Interviewer: The target is a bacterial DUF488 domain-containing protein: MPLKTKRWCVPSEPDDGFRVLVCRYRPRGLPKAKETWDVWQSNLAPSPELFDAFYGKGRTPITLDAYREQYIQEMASQREAIAALASRVRQGETVTLLCSKDCILEQVCHRTILAELIEAEGASNASA

The starting minibinder is: QFNFGKNYEGYTAEELEKQLLYAMHEYYYFLRNYKGEDAEKRKEKYQRAIKKLYALYKAAKAAQ

Co-folded model of the target and the binder:
């Protein structure tokens, strides 16, 4: 698969290719020597404000659709970073997006949305 | 306090979404604050409840 998603704590596999941590914050308590990602791009994580709007305690959360739409809007300013990942995939590399160890529902996780954005960017650039 | 045994019969997709989001909020609050020895067992209960809620939500959405 040219584009994979995992939680960062899942063991790396030889076919993971280029591994990108897309968490806002570096995992607590993890020694630098035990890091398994090739690059950390915190700019590809949802903002703290968006994260709190969806996951935060003490308020009515925004809906699943609203979270997805707002994350996509935030990623509009990250087009260059997304295009770079899409270029790697177009050149035959596998890219693996790594999210929080605490992620419980991958279907709504930003890593899944981001994978869709990278695929869309690759298709747009390739067919232009 | 989240009710792991709650019956969702008759819930609309909108109601199921609210329950799912509430469960996810309770899960993240639990992760930050709970220090009991049964933390891993409780985490598994949250995982099962949240995955069940998501499946019910998706089924309700498909039926609309």
């Amino acid at each position: 698969m040219p584009l994979k998603t995992k939680r960062w704590c899942v063991p790396s596999e030889p076919d993971d290719g280029f591994r990108v941590l897309v968490c806002r914050y570096r995992p607590r308590g993890l020694p630098k020597a035990k890091e398994t990602w090739d690059v950390w791009q915190s700019n590809l994580a949802p903002s703290p404000e968006l994260f709190d709007a969806f996951y935060g305690k003490g308020r009515t959360p925004i809906t699943l659709d609203a979270y997805r739409e707002q994350y996509i809007q935030e990623m509009a300013s990250q087009r260059e970073a997304i295009a770079a990942l899409a270029s790697r995939v177009r050149q035959g590399e596998t890219v693996t997006l790594l999210c929080s160890k605490d992620c419980i529902l991958e279907q709504v996780c930003h890593r899944t949305i981001l994978a869709e954005l990278i695929e869309a960017e690759g298709a747009s650039n390739a067919s232009a | 306090q989240f009710n792991f045994g709650k019956n969702y019969e008759g819930y609309t997709a909108e109601e199921l979404e609210k329950q799912l989001l509430y469960a996810m909020h309770e899960y993240y609050y639990f992760l930050r604050n709970y220090k009991g020895e049964d933390a891993e067992k409780r985490k598994e209960k949250y995982q099962r409840a949240i995955k069940k809620l998501y499946a019910l939500y998706k089924a309700a959405k498909a039926a609309q």

Designer: All structures and binding changes here are computed predictions, not measurements.

Interviewer: Is F30L a neutral change for binding?

Designer: Yes, it's predicted to be neutral. Neither side chain at this first-helix position keeps contact with the target. The starting design remains the current lead.

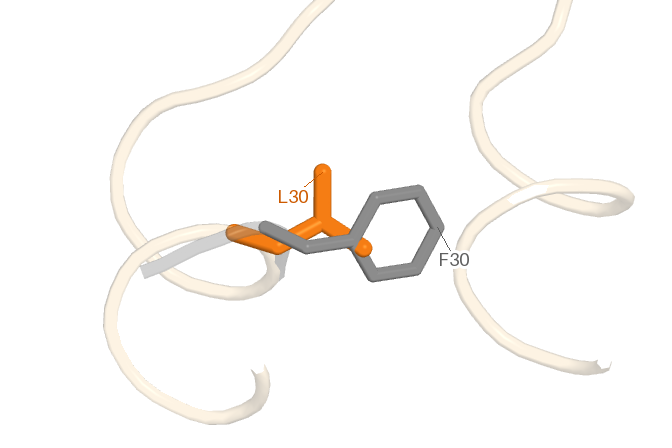
F30L, with the old side chain gray and the new one orange; target residues, blue elsewhere, are too distant to draw. Dashes in these pictures mark polar contacts in a single prediction; the text counts only contacts that most of the models share.

Interviewer: Summarise the binding consequence of Y27R.

Designer: Enhanced binding is predicted, so Y27R carries forward. In the first helix, arginine keeps tyrosine's contact with target Ile104 but loses its hydrogen bond to the Asp102 backbone. Other contacts shift, with binder Tyr29 gaining a bond to target Tyr55's backbone, but none clearly explains the improvement.

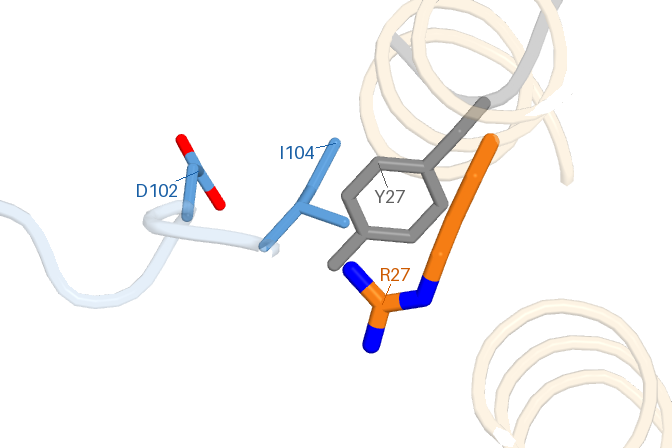
Y27R beside target Asp102 and Ile104.

Interviewer: Is E17Q with L21F harmful or helpful?

Designer: Very harmful, by prediction, so both are dropped. In the first helix, Gln17 preserves glutamate's contacts, including a hydrogen bond to target Leu64's backbone. Binder Leu21 rests against target Phe54, Pro61 and Leu64; phenylalanine adds Ile62 and Thr63. The ring may crowd that loop, though neither mutation is isolated.

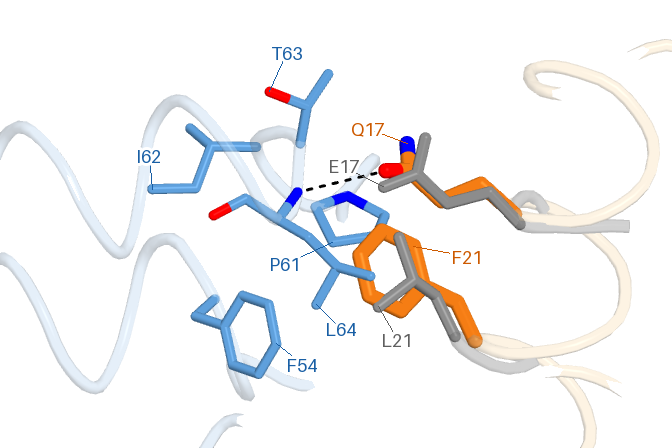
L21F and E17Q with target Phe54 and Pro61 through Leu64.

Interviewer: Consider H25Q with Y29N. Do they raise, lower or preserve binding?

Designer: They raise predicted binding, and both join the current lead's first helix. Binder His25 hydrogen-bonds to target Phe54's backbone, whereas glutamine reaches the backbones of Gly56 and Arg59. Its flexible amide, both donor and acceptor, may suit this loop. Binder Asn29 keeps tyrosine's bond to target Tyr55 but loses the one to Lys57. The credit belongs to the pair.

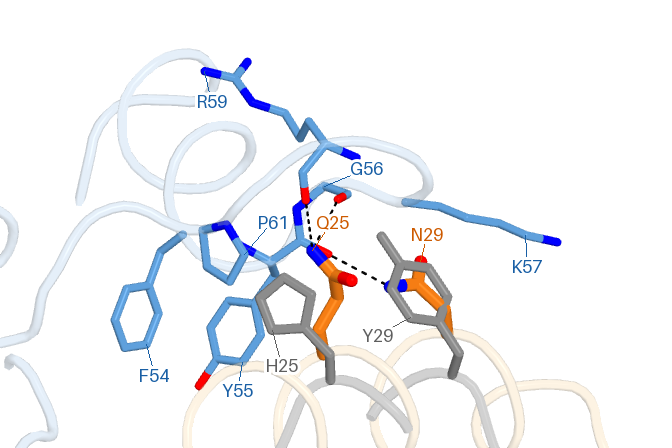
H25Q and Y29N with target Phe54 through Lys57, Arg59 and Pro61.

Interviewer: Do E17K, Y28L, N29H and Y54W together strengthen or weaken binding?

Designer: They're predicted to weaken it greatly, and none is kept. The replaced residues span both helices and touch target Leu64, Tyr55 and Leu105, among others. The variant can't be placed reliably on the target, so the cause is unresolved.

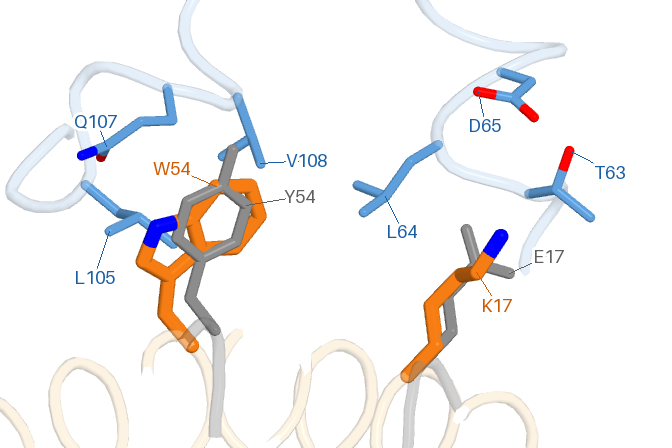
Y54W and E17K with target Leu64, Asp65, Leu105 and Val108.

Interviewer: Is I50Y neutral?

Designer: No, it's predicted to be strongly detrimental, so Ile50 stays. This second-helix isoleucine sits against target Leu105, while tyrosine meets Ile104 instead. A large, polar-tipped ring probably fits that hydrophobic patch less well than a compact branched chain.

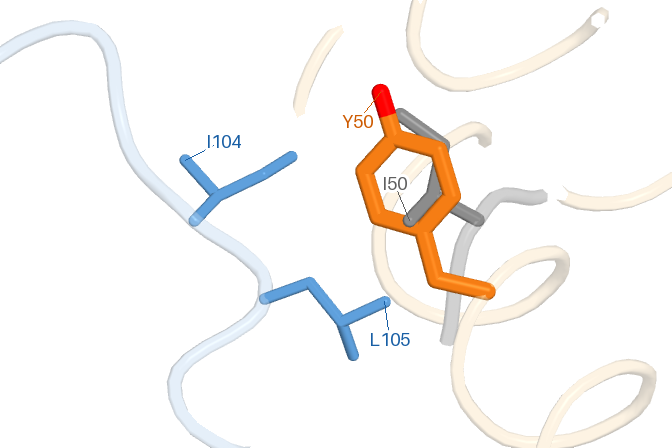
I50Y beside target Ile104 and Leu105.

Interviewer: What's the consequence of Y22R?

Designer: Essentially unaltered binding is predicted, and the current lead stands. Tyr22, in the binder's first helix, touches target Pro61, while arginine finds no lasting partner. That contact seems dispensable.

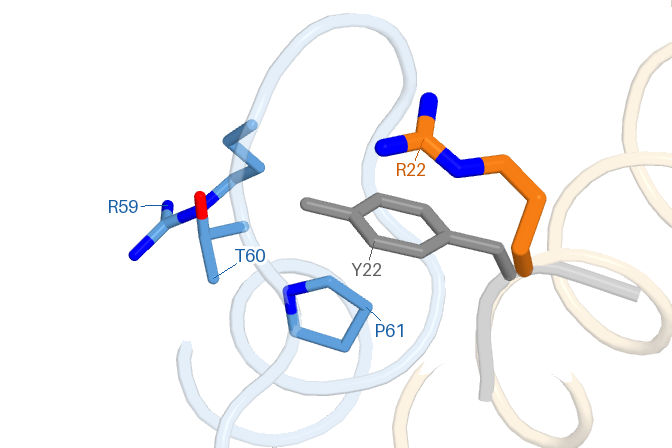
Y22R near target Arg59, Thr60 and Pro61.

Interviewer: Do L21D, M24V, Y28I and I50P harm or help the complex?

Designer: They're predicted to harm it severely and are discarded. The original residues cover hydrophobic target side chains, including Phe54, Tyr55 and Leu105, and no dependable bound arrangement emerges without them. Aspartate could bury a charge and proline could disrupt the second helix, but this round can't separate those effects.

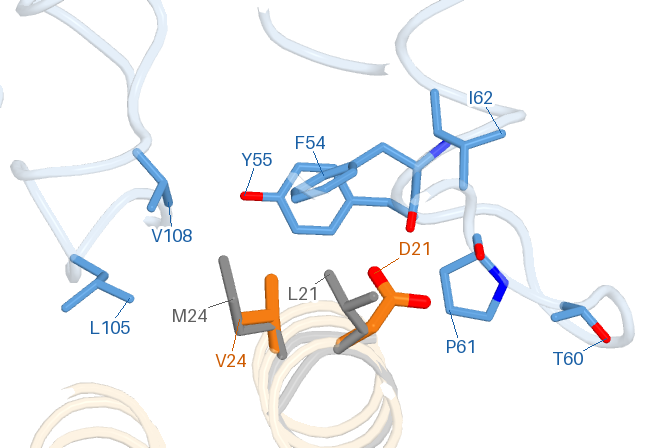
L21D and M24V, overlaid on the earlier design's pose, with target Phe54, Tyr55, Pro61 and Leu105.

Interviewer: Is binding stronger or weaker with E17T, Y22T, Q47L and Y54W?

Designer: Much weaker in the prediction, so none carries forward. In the first helix, Thr17 loses glutamate's hydrogen bond to target Leu64, and Thr22 lets go of target Pro61. In the second, Leu47 and Trp54 keep their predecessors' partners. The missing bond may matter, but any of the four could contribute.

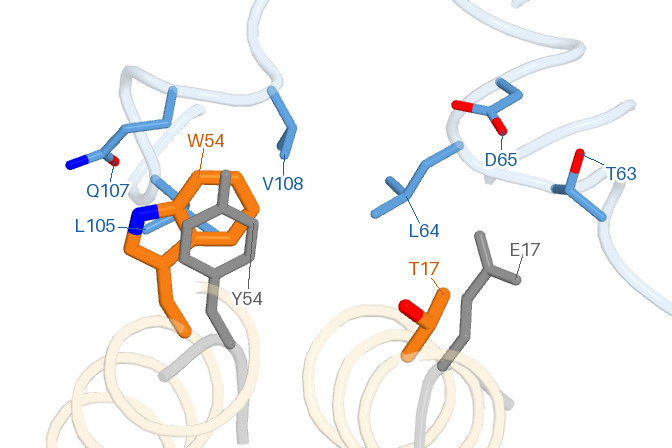
Y54W and E17T with target Thr63, Leu64, Leu105 and Gln107.

Interviewer: Is Y28K with K51S a neutral change?

Designer: No, the predicted loss is large, and both are rejected. Tyr28, in the first helix, lies against target Phe51, Tyr55 and Asp102; lysine only grazes the two rings. In the second helix, Ser51 loses lysine's faint contact with target Ile104. Binder Arg32 also ends up near target Lys57, so poorer packing and charge repulsion may both contribute.

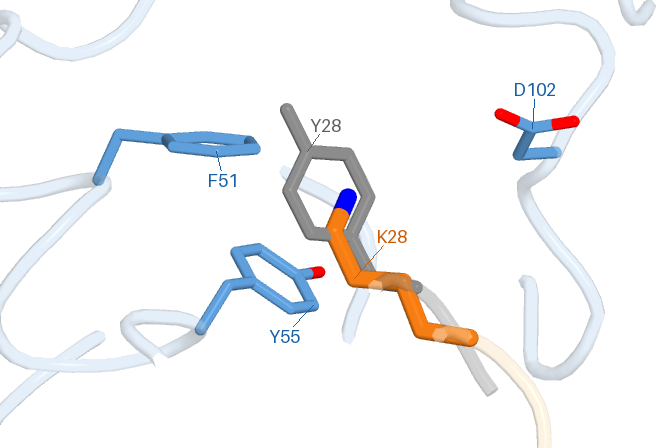
Y28K with target Phe51, Tyr55 and Asp102.

Interviewer: Sum up the effect of L20V with M24F.

Designer: Sharply reduced predicted binding, so neither first-helix mutation stays. Shortening Leu20 removes its contact with target Leu105. Binder Met24 nestles against target Phe54 and Tyr55, and phenylalanine additionally reaches Ile104, Leu105 and Val108. More contact needn't mean a better fit: the rigid ring may be too bulky, or valine too short.

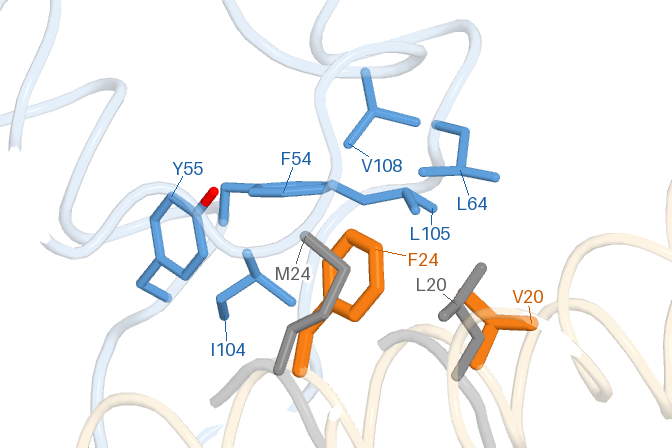
M24F and L20V with target Phe54, Tyr55, Ile104, Leu105 and Val108.

Interviewer: Is Y57F harmful or helpful?

Designer: Neither; it's predicted to be roughly neutral, and the current lead keeps tyrosine. Both rings reach target Leu64 from the second helix, suggesting that the hydroxyl adds little.

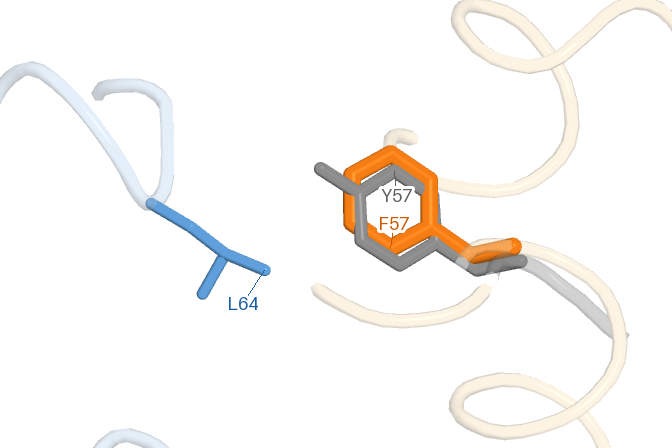
Y57F beside target Leu64.

Interviewer: Consider L21P. Does it raise, lower or preserve binding?

Designer: It lowers predicted binding greatly, so leucine stays. Proline still touches target Phe54 and Pro61 but trades Leu64 for Thr63. Binder Glu17 and Tyr57 also lose Leu64, and the glutamate approaches the like-charged target Asp65. Proline lacks the backbone hydrogen that helices rely on, so it plausibly distorts this stretch.

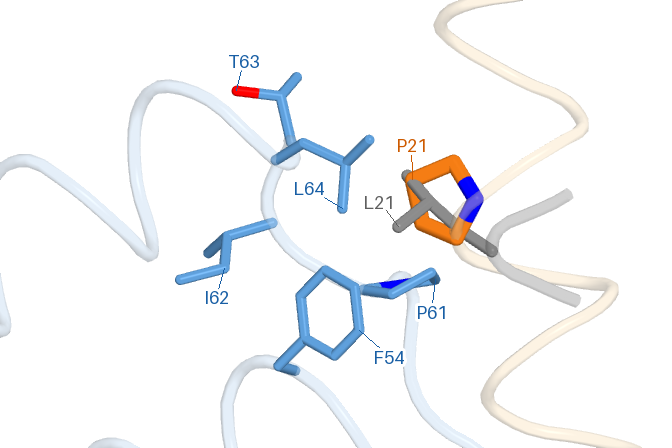
L21P with target Phe54, Pro61, Thr63 and Leu64.

Interviewer: Do Y28Q, N29Y, K45R and Q47N strengthen or weaken binding?

Designer: They're predicted to strengthen it, and all four enter the current lead. In the first helix, Gln28 keeps target Phe51 and Tyr55 but releases Asp102, while the restored Tyr29 touches target Lys57 without asparagine's bond to Tyr55. In the second, position 45 still has no stable partner, and Asn47 retains target Ile104. Binder Gln25 and Glu26 gain contact with target Lys57, so closer seating against that loop may explain the group's benefit.

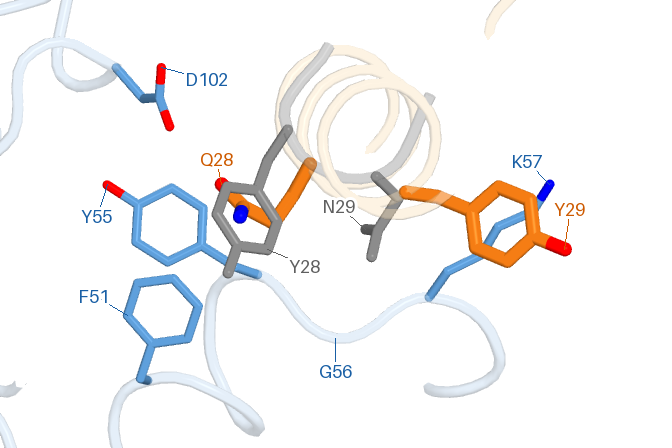
Y28Q and N29Y with target Phe51, Tyr55, Lys57 and Asp102.

Interviewer: Is L21M neutral as far as binding goes?

Designer: No, it's predicted to be detrimental and isn't kept. Methionine meets the same target residues as leucine, Phe54, Pro61 and Leu64, so the contacts don't explain the loss. Leucine's branched shape may simply fit better.

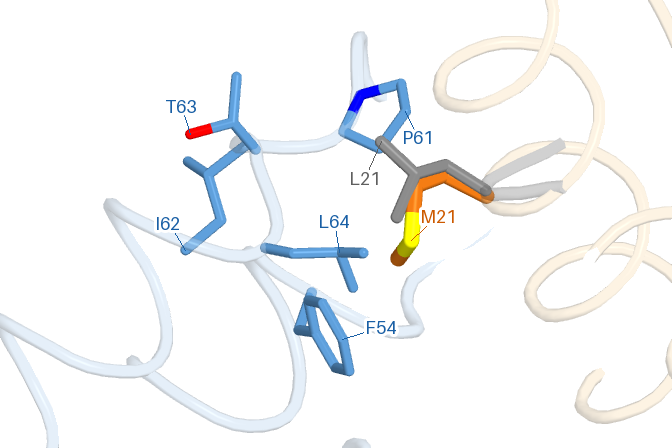
L21M with target Phe54, Pro61 and Leu64.

Interviewer: Summarise the effect of Q25H, R27Y, Q28Y and R32N.

Designer: Reduced binding is predicted, so these first-helix mutations are dropped. Binder His25 keeps the hydrogen bond to target Gly56 but loses glutamine's bond to Arg59 and its contact with Pro61. Binder Tyr27 bonds to target Asp102's backbone, as Arg27 now does in the current lead. Position 28 keeps its partners, and position 32 has no steady ones. A looser hold on the loop is plausible, but no mutation is isolated.

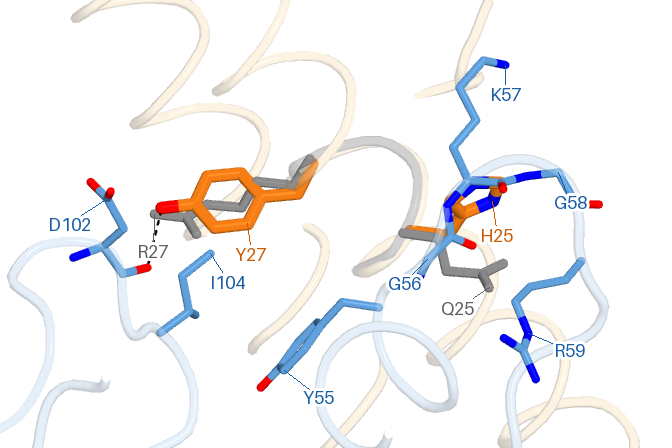
Q25H and R27Y with target Gly56, Arg59, Asp102 and Ile104.

Interviewer: Which design is best overall?

Designer: The current lead, carrying H25Q, Y27R, Y28Q, K45R and Q47N. It's predicted to bind far better than the start, with a confidently modelled interface. Its sequence is: QFNFGKNYEGYTAEELEKQLLYAMQERQYFLRNYKGEDAEKRKERYNRAIKKLYALYKAAKAAQ

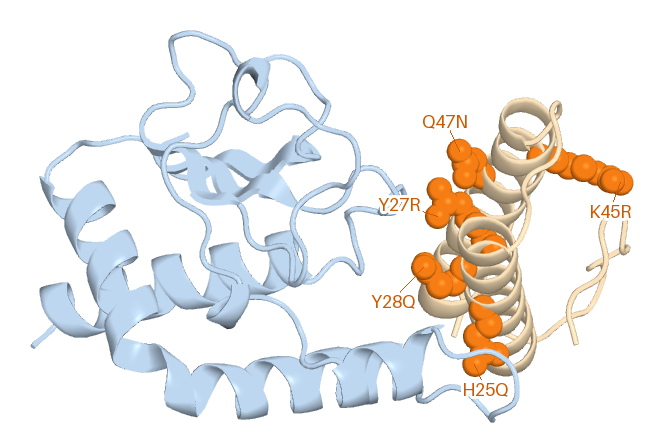
The final complex, with the target pale blue, the binder pale orange and side chains that differ from the start as orange spheres.

Interviewer: What does this target want from a binder?

Designer: The predictions favor hydrophobic side chains of moderate size: binder Leu21 and Met24 against target Phe54 and its neighbours, and binder Ile50 against target Ile104 and Leu105. Binder rings flank these, with Tyr54 on target Leu105, Gln107 and Val108, and either tyrosine or phenylalanine at 57 on target Leu64.

They also favor polar side chains that reach the target's backbone: binder Glu17 to Leu64, Gln25 to Gly56 and Arg59, and Arg27 to Asp102. Binder Gln28 covers target Phe51 and Tyr55, and binder Glu26 forms a salt bridge with target Lys57. Of the retained mutations, only Y27R is shown to improve the prediction alone.

They disfavor replacing binder Leu21, especially with proline, and putting tyrosine at 50. Less certainly, since these come in combinations, they argue against replacing Glu17, phenylalanine at 24, lysine at 28 and tryptophan at 54.